Interviewer: The target is the persistence and stress-resistance toxin PasT, from Pseudomonadota.

Target sequence: MAHQIDKTALVMHSAERMFHLVNDIARYPEFLPWCAGAEVHEQTDAEIMASLEIAKGGVRHRLTTRNQLLMPEAIEMSLVDGPLKNLRGRWHFKALNEQACKVILTLEFEFSGSLSRMTFGPVFNQAANTMVDAFCRRADQIYRGGVV

Starting minibinder: SEAVRRLQAEVQFIFLLAMIFIKDKDEVLRIIRDLEENFEKNAENYSEEEQEEMRELFRKLFREIEEEFRNQ

The two are predicted to dock like this:
Amino acid sequence: MAHQIDKTALVMHSAERMFHLVNDIARYPEFLPWCAGAEVHEQTDAEIMASLEIAKGGVRHRLTTRNQLLMPEAIEMSLVDGPLKNLRGRWHFKALNEQACKVILTLEFEFSGSLSRMTFGPVFNQAANTMVDAFCRRADQIYRGGVV
Amino acid sequence: SEAVRRLQAEVQFIFLLAMIFIKDKDEVLRIIRDLEENFEKNAENYSEEEQEEMRELFRKLFREIEEEFRNQ
């Protein structure tokens, strides 16, 4: 059974800036403390394939996604390899004006076997909230760092 | 077997998400206990060795939770 989660935030940064920030996967370990590593395997204007190492305590997993890029509007993520039956995600950056956009994260995920009947929505909702907030804070740090 | 390895990976991943994103110890414990109960309801589908592997995994995860929240 597939589960879907949506998170939205309004930010005072352009859609282009937010797109580039989210697409710069190699820099994720700099500001996501749970991200122990990132590796970009392939990158073009239309597609990026990358792996993240996620770790906490004595547990770690590697996720690999292939992302389709529509700059600056959208990033569509699909799981290539990882600890889930399926994971798909979409970042959408809706320009409000040249200085602001609406950032939307949608996640869709599946577990296998008996776990597929369980509900994990609250965990994924919190993850999506925290991820969107982290990118918003990073944008403020990078694009407004000289003012703060 | 591949089935137990996938279950281990999915349990560990849910554990990672809970530990990273949930700030409440009792809620994290509840999530992991729900996973453990689900496993025990289906344990007969696994060999005795696989059952012990999963039980040791859950023991490890509960220890990690206690350690993480000890200073909170």

Designer: All structures and binding outcomes here come from computer models, not from measurements.

Interviewer: What happens when the binder takes R6Y in helix 1 and L35F in helix 2?

Designer: The mutant comes out level in the prediction, so the starting design remains the running best. Position 6 moves its hydrogen bond from the backbone of target L84 to that of P83. Position 35 keeps target F120 and trades M118 for L115 and T119. Contacts shift without an evident net benefit.

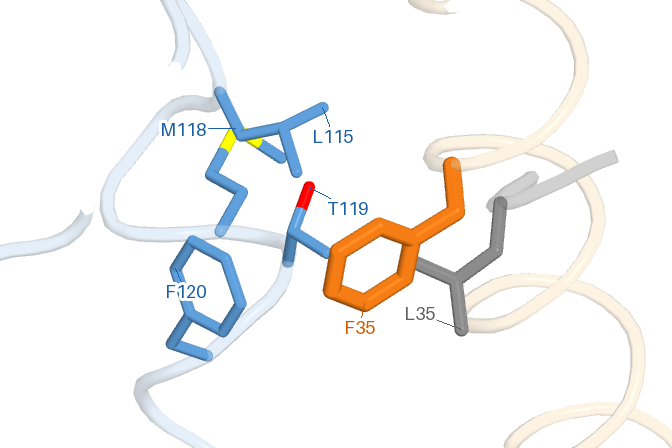
L35F is shown with target L115, M118, T119 and F120, with the old side chain gray, the new one orange and target residues blue. Each close-up shows one of several predicted models, with close polar atoms joined by dashes; the text counts only contacts that most of the models share.

Interviewer: What about E10Q in helix 1?

Designer: It is computed to be neutral and is not kept. Like glutamate, glutamine hydrogen-bonds to the side chain and backbone of target S112, which suggests the negative charge is dispensable.

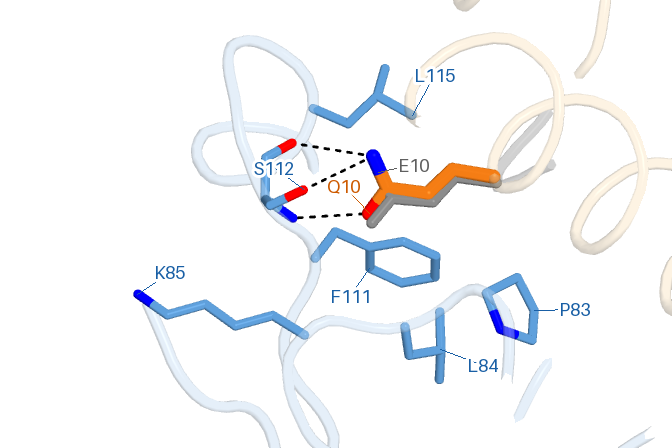
E10Q is shown near target F111, S112 and L115.

Interviewer: And I20L in helix 1, with L61F in helix 3?

Designer: The pair ties by the score and is set aside. Leucine, as large and greasy as isoleucine, still rests against target W34 and K56. Binder position 61 goes from grazing target V59 to making no lasting contact.

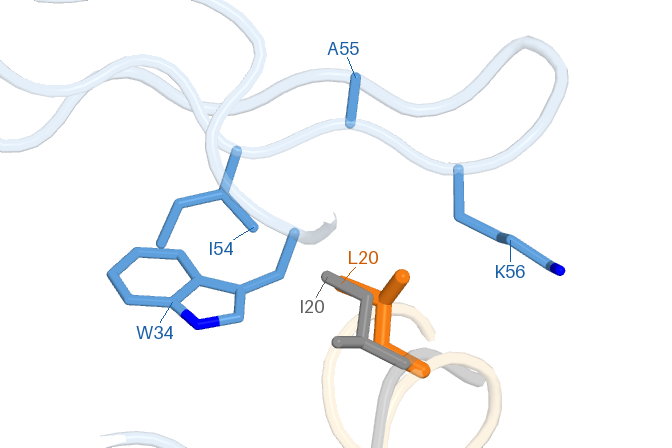
I20L is shown near target W34 and K56.

Interviewer: How does F21V in helix 1 fare with D34F in helix 2?

Designer: There is no predicted gain or loss, so neither stays. The smaller valine keeps target Q126 and A127 but no longer reaches W34 or T130. The binder's new F34 meets target M118 and F120, while binder L35 loses M118. The two mutations may offset each other.

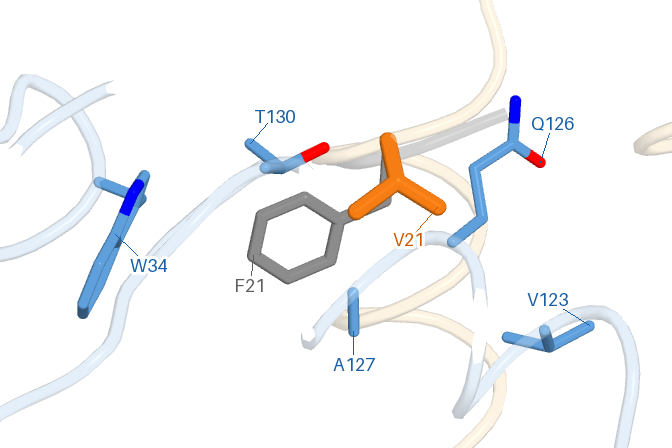
F21V is shown with target W34, Q126, A127 and T130.

Interviewer: What does I32V do in helix 2?

Designer: The prediction is about the same, and isoleucine stays. Neither side chain consistently touches the target, so trimming one carbon probably matters little.

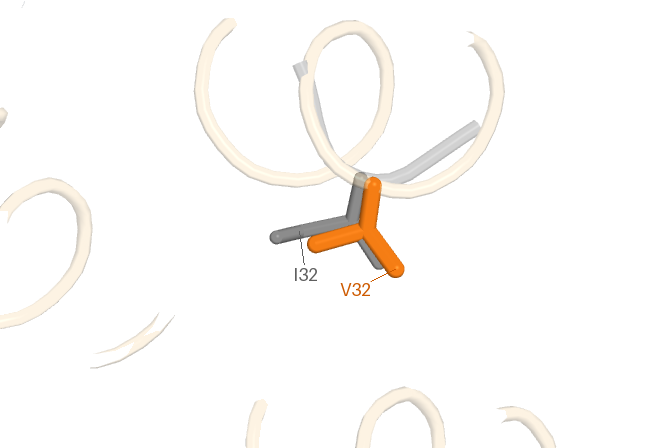
I32V is shown, with no target residue close enough to draw.

Interviewer: And E68D in helix 3?

Designer: It is even by the score and is not adopted. Glutamate forms a salt bridge with target K56, which the shorter aspartate hardly reaches. That bridge appears to contribute little.

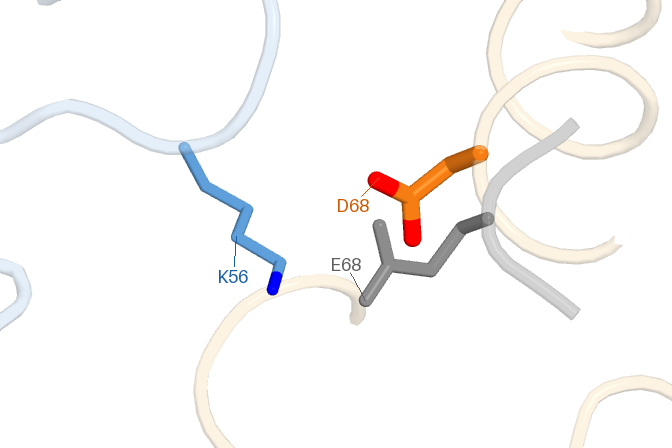
E68D is shown with target K56.

Interviewer: What about I22M, in the loop after helix 1, with N42H in helix 2?

Designer: This mutant is a predicted gain and becomes the running best. The long, flexible methionine keeps target Q126 and adds the hydrophobic V123. Histidine lays its ring against target S114, which asparagine only brushed. Both extend the contact surface, so neither can take the credit alone.

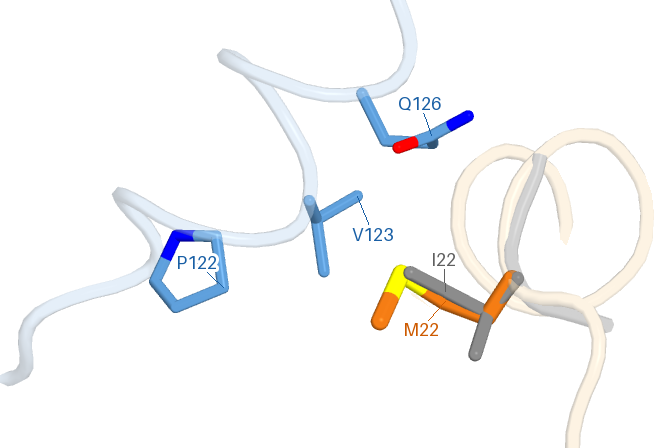
I22M is shown with target P122, V123 and Q126.

Interviewer: How does L35F do by itself on that design?

Designer: It comes out behind in the prediction and is dropped. Leucine here touches target L115, M118 and F120, whereas phenylalanine retains only F120. Helix 1 also loses contacts with target V59 and H61. The rigid ring may fit this hydrophobic patch less well, although it was tolerated alongside R6Y in the starting design.

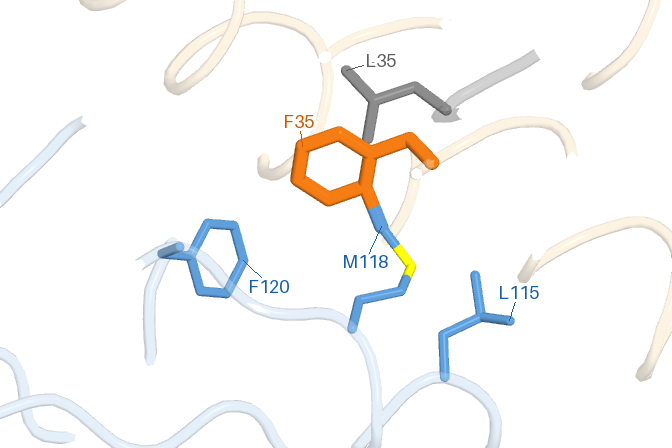
L35F is shown with target L115, M118 and F120.

Interviewer: And D34F alone?

Designer: That is computed to be unfavorable, so aspartate stays. It only skims target M118, while phenylalanine reaches L115, T119 and F120. However, binder L35 loses target L115 and M118, so the ring may be competing with its neighbor. L35 also lost M118 in the neutral pairing with F21V, so any cost seems to depend on context.

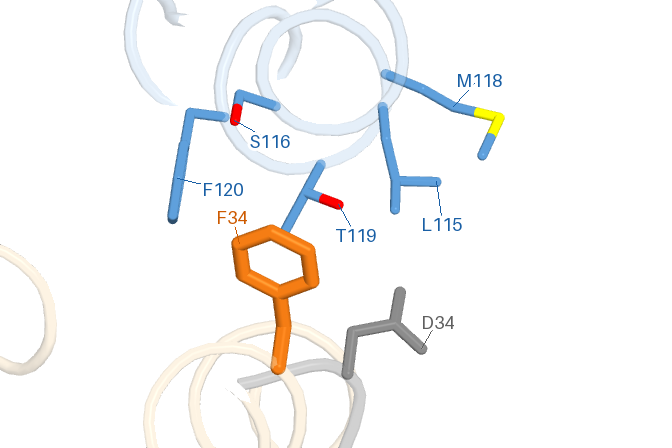
D34F is shown near target L115, M118, T119 and F120.

Interviewer: What comes of E10F with H42M?

Designer: The mutant is inferior by the score, and both mutations are discarded. Phenylalanine sits among target L84, F111 and F120, but its side chain cannot replace glutamate's hydrogen bonds to S112. Methionine largely gives up histidine's contact with target S114. Either loss could be responsible.

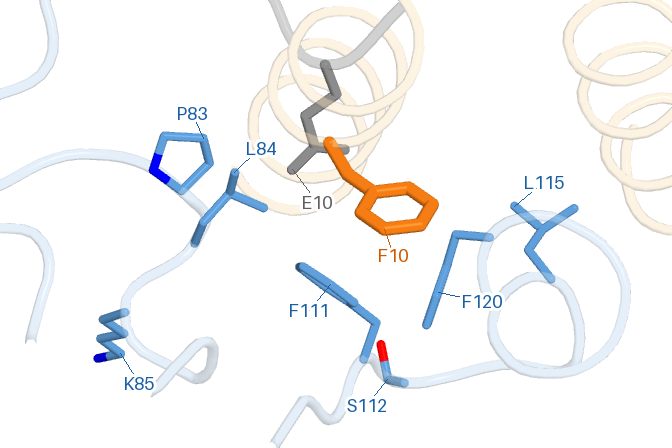
E10F is shown near target L84, F111, S112 and F120.

Interviewer: What if the binder takes D34A?

Designer: It draws level in the prediction and is not carried forward. Alanine, like aspartate, makes only glancing contact with target M118, so the charge seems unnecessary.

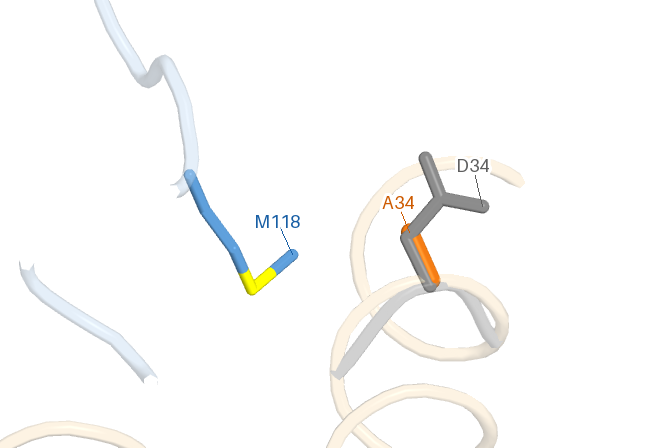
D34A is shown with target M118.

Interviewer: And Q12S in helix 1?

Designer: It is superior by the score, giving a new running best. In the preceding design, glutamine leans on target V59 and H61 without a hydrogen bond. Serine forms one with H61, and the binder's backbone hydrogen bond to H61 moves from A9 to F13. A small polar side chain may let the helix settle better against this target strand.

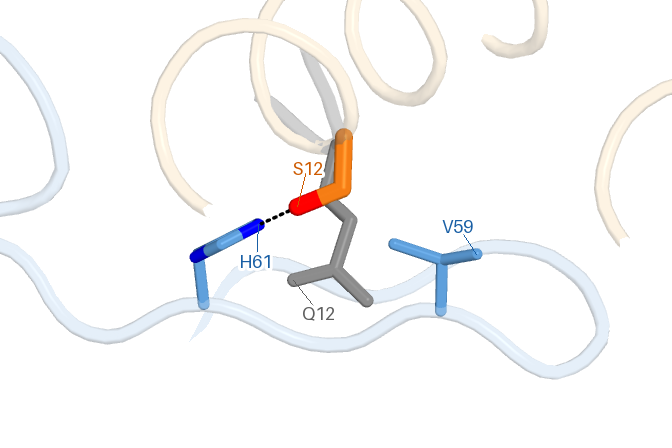
Q12S is shown with target V59 and H61.

Interviewer: One turn along that helix, what does L16Y do?

Designer: It brings a predicted loss, so leucine is retained. Leucine nestles among target I54, A55, K56, V59 and H61, while tyrosine keeps only V59 and H61. Binder S12 also loses its hydrogen bond to H61. The site probably suits a compact aliphatic group better than a long aromatic one.

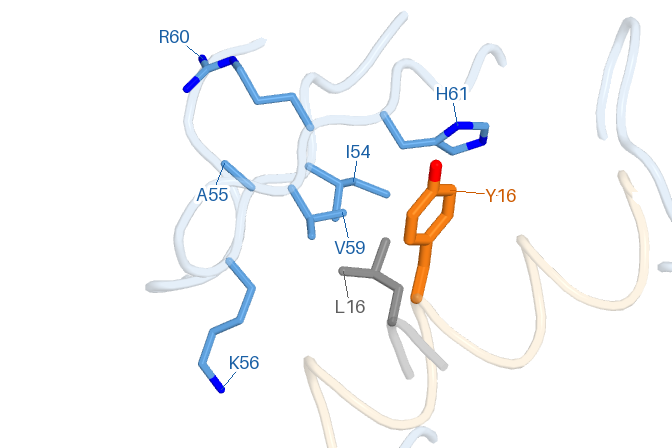
L16Y is shown with target I54, A55, K56, V59 and H61.

Interviewer: How about M19L in helix 1 with F62R in helix 3?

Designer: Together they come out ahead in the prediction, and both join the running best. Leucine lies against target K56, whose long carbon stem offers a nonpolar surface that methionine scarcely used. Binder E64 also gains contact with target G58. Position 62 has no lasting target contact before or after, but an indirect effect is possible, so the credit stays with the pair.

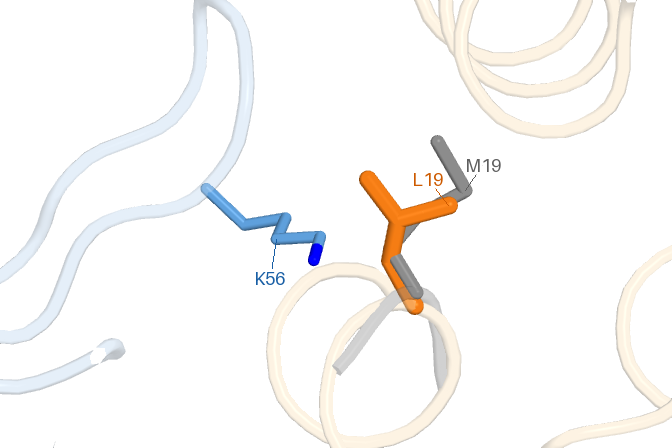
M19L is shown with target K56.

Interviewer: What about L7H in helix 1 with I31Y in helix 2?

Designer: They are computed to be neutral and are left out. Histidine preserves leucine's contact with target L115. Tyrosine keeps target V123, adds a hydrogen bond to its backbone and reaches F120. The contacts don't explain why these additions bring no advantage.

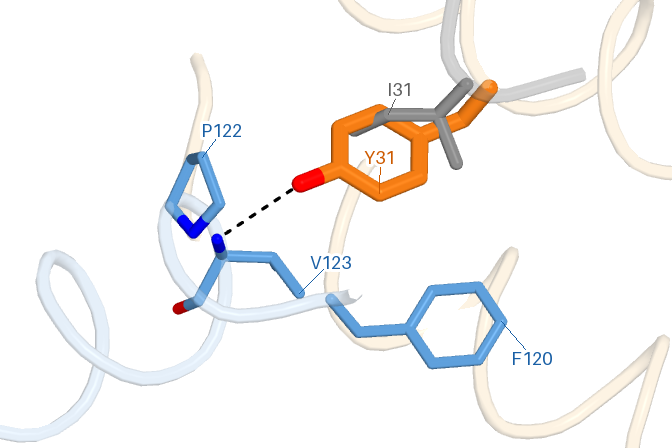
I31Y is shown with target F120, P122 and V123.

Interviewer: And L7H with Y46F, in the loop after helix 2?

Designer: The score finds them comparable to the running best, which stands. Histidine again meets target L115, and neither aromatic residue at binder position 46 engages the target.

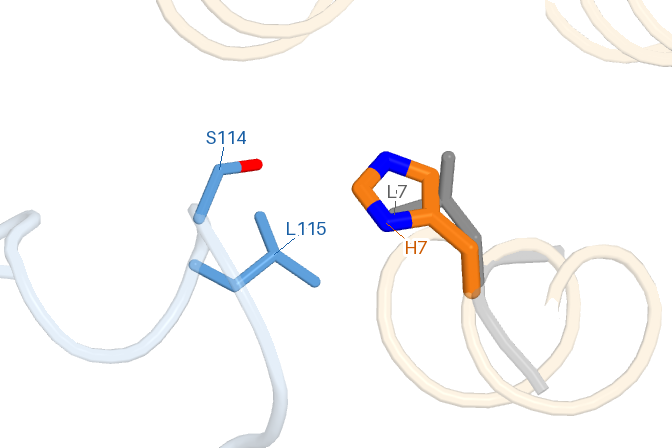
L7H is shown with target S114 and L115.

Interviewer: What about L7H with E44G in helix 2?

Designer: The predicted outcome is unchanged, and neither is kept. Position 7 still touches target L115, and position 44 stays out of the interface. Glycine often weakens helices, but no penalty shows here.

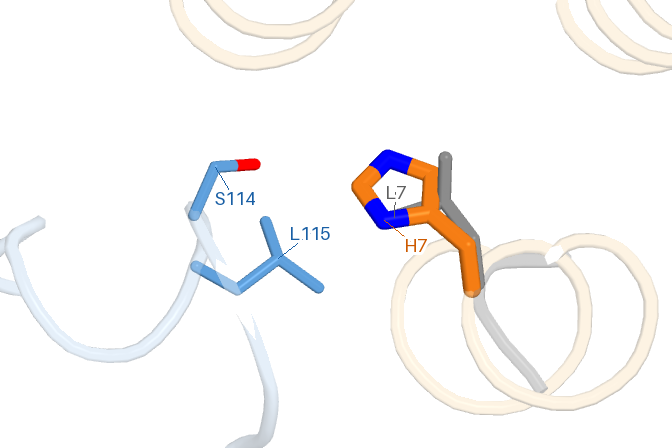
L7H is shown beside target S114 and L115.

Interviewer: Which design is best overall?

Designer: The one carrying Q12S, M19L, I22M, N42H and F62R. It comes out far ahead of the start in the prediction, with a confidently modelled interface.

Final sequence: SEAVRRLQAEVSFIFLLALIFMKDKDEVLRIIRDLEENFEKHAENYSEEEQEEMRELFRKLRREIEEEFRNQ

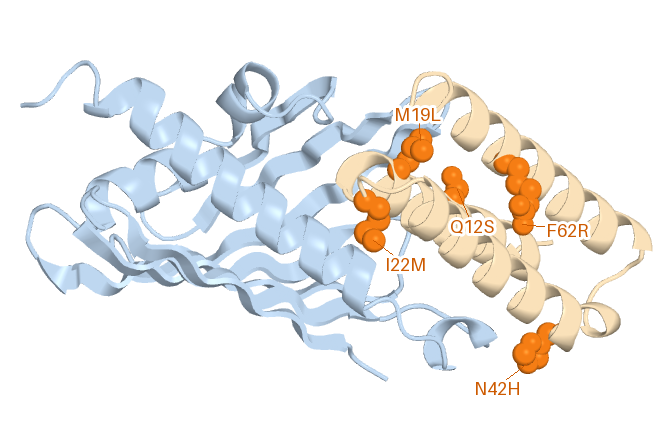
The final complex shows the target in pale blue, the binder in pale orange and the side chains that differ from the start as orange spheres.

Interviewer: So what does this target want from a binder?

Designer: The predictions favor a largely hydrophobic face on helix 1. Binder L16 fills the site along target I54 to H61, and I20 meets target W34 and K56, where leucine also seems acceptable. Binder F13, I14 and L17 cover target L84, F111, F120 and F124, though they were never varied. On helix 2, leucine at 35 suits target M118 and F120.

Among polar contacts, the models favor serine at binder position 12 for target H61, and glutamate or glutamine at 10 for target S112. M22 with H42, and L19 with R62, are supported only as pairs. Binder positions 7, 32, 44 and 46 tolerate the substitutions tried, and the salt bridge from 68 looks optional.

The predictions argue against tyrosine at binder position 16, phenylalanine alone at 34 or 35, and E10F combined with H42M. In each case, added bulk comes with the loss of contacts the binder already had.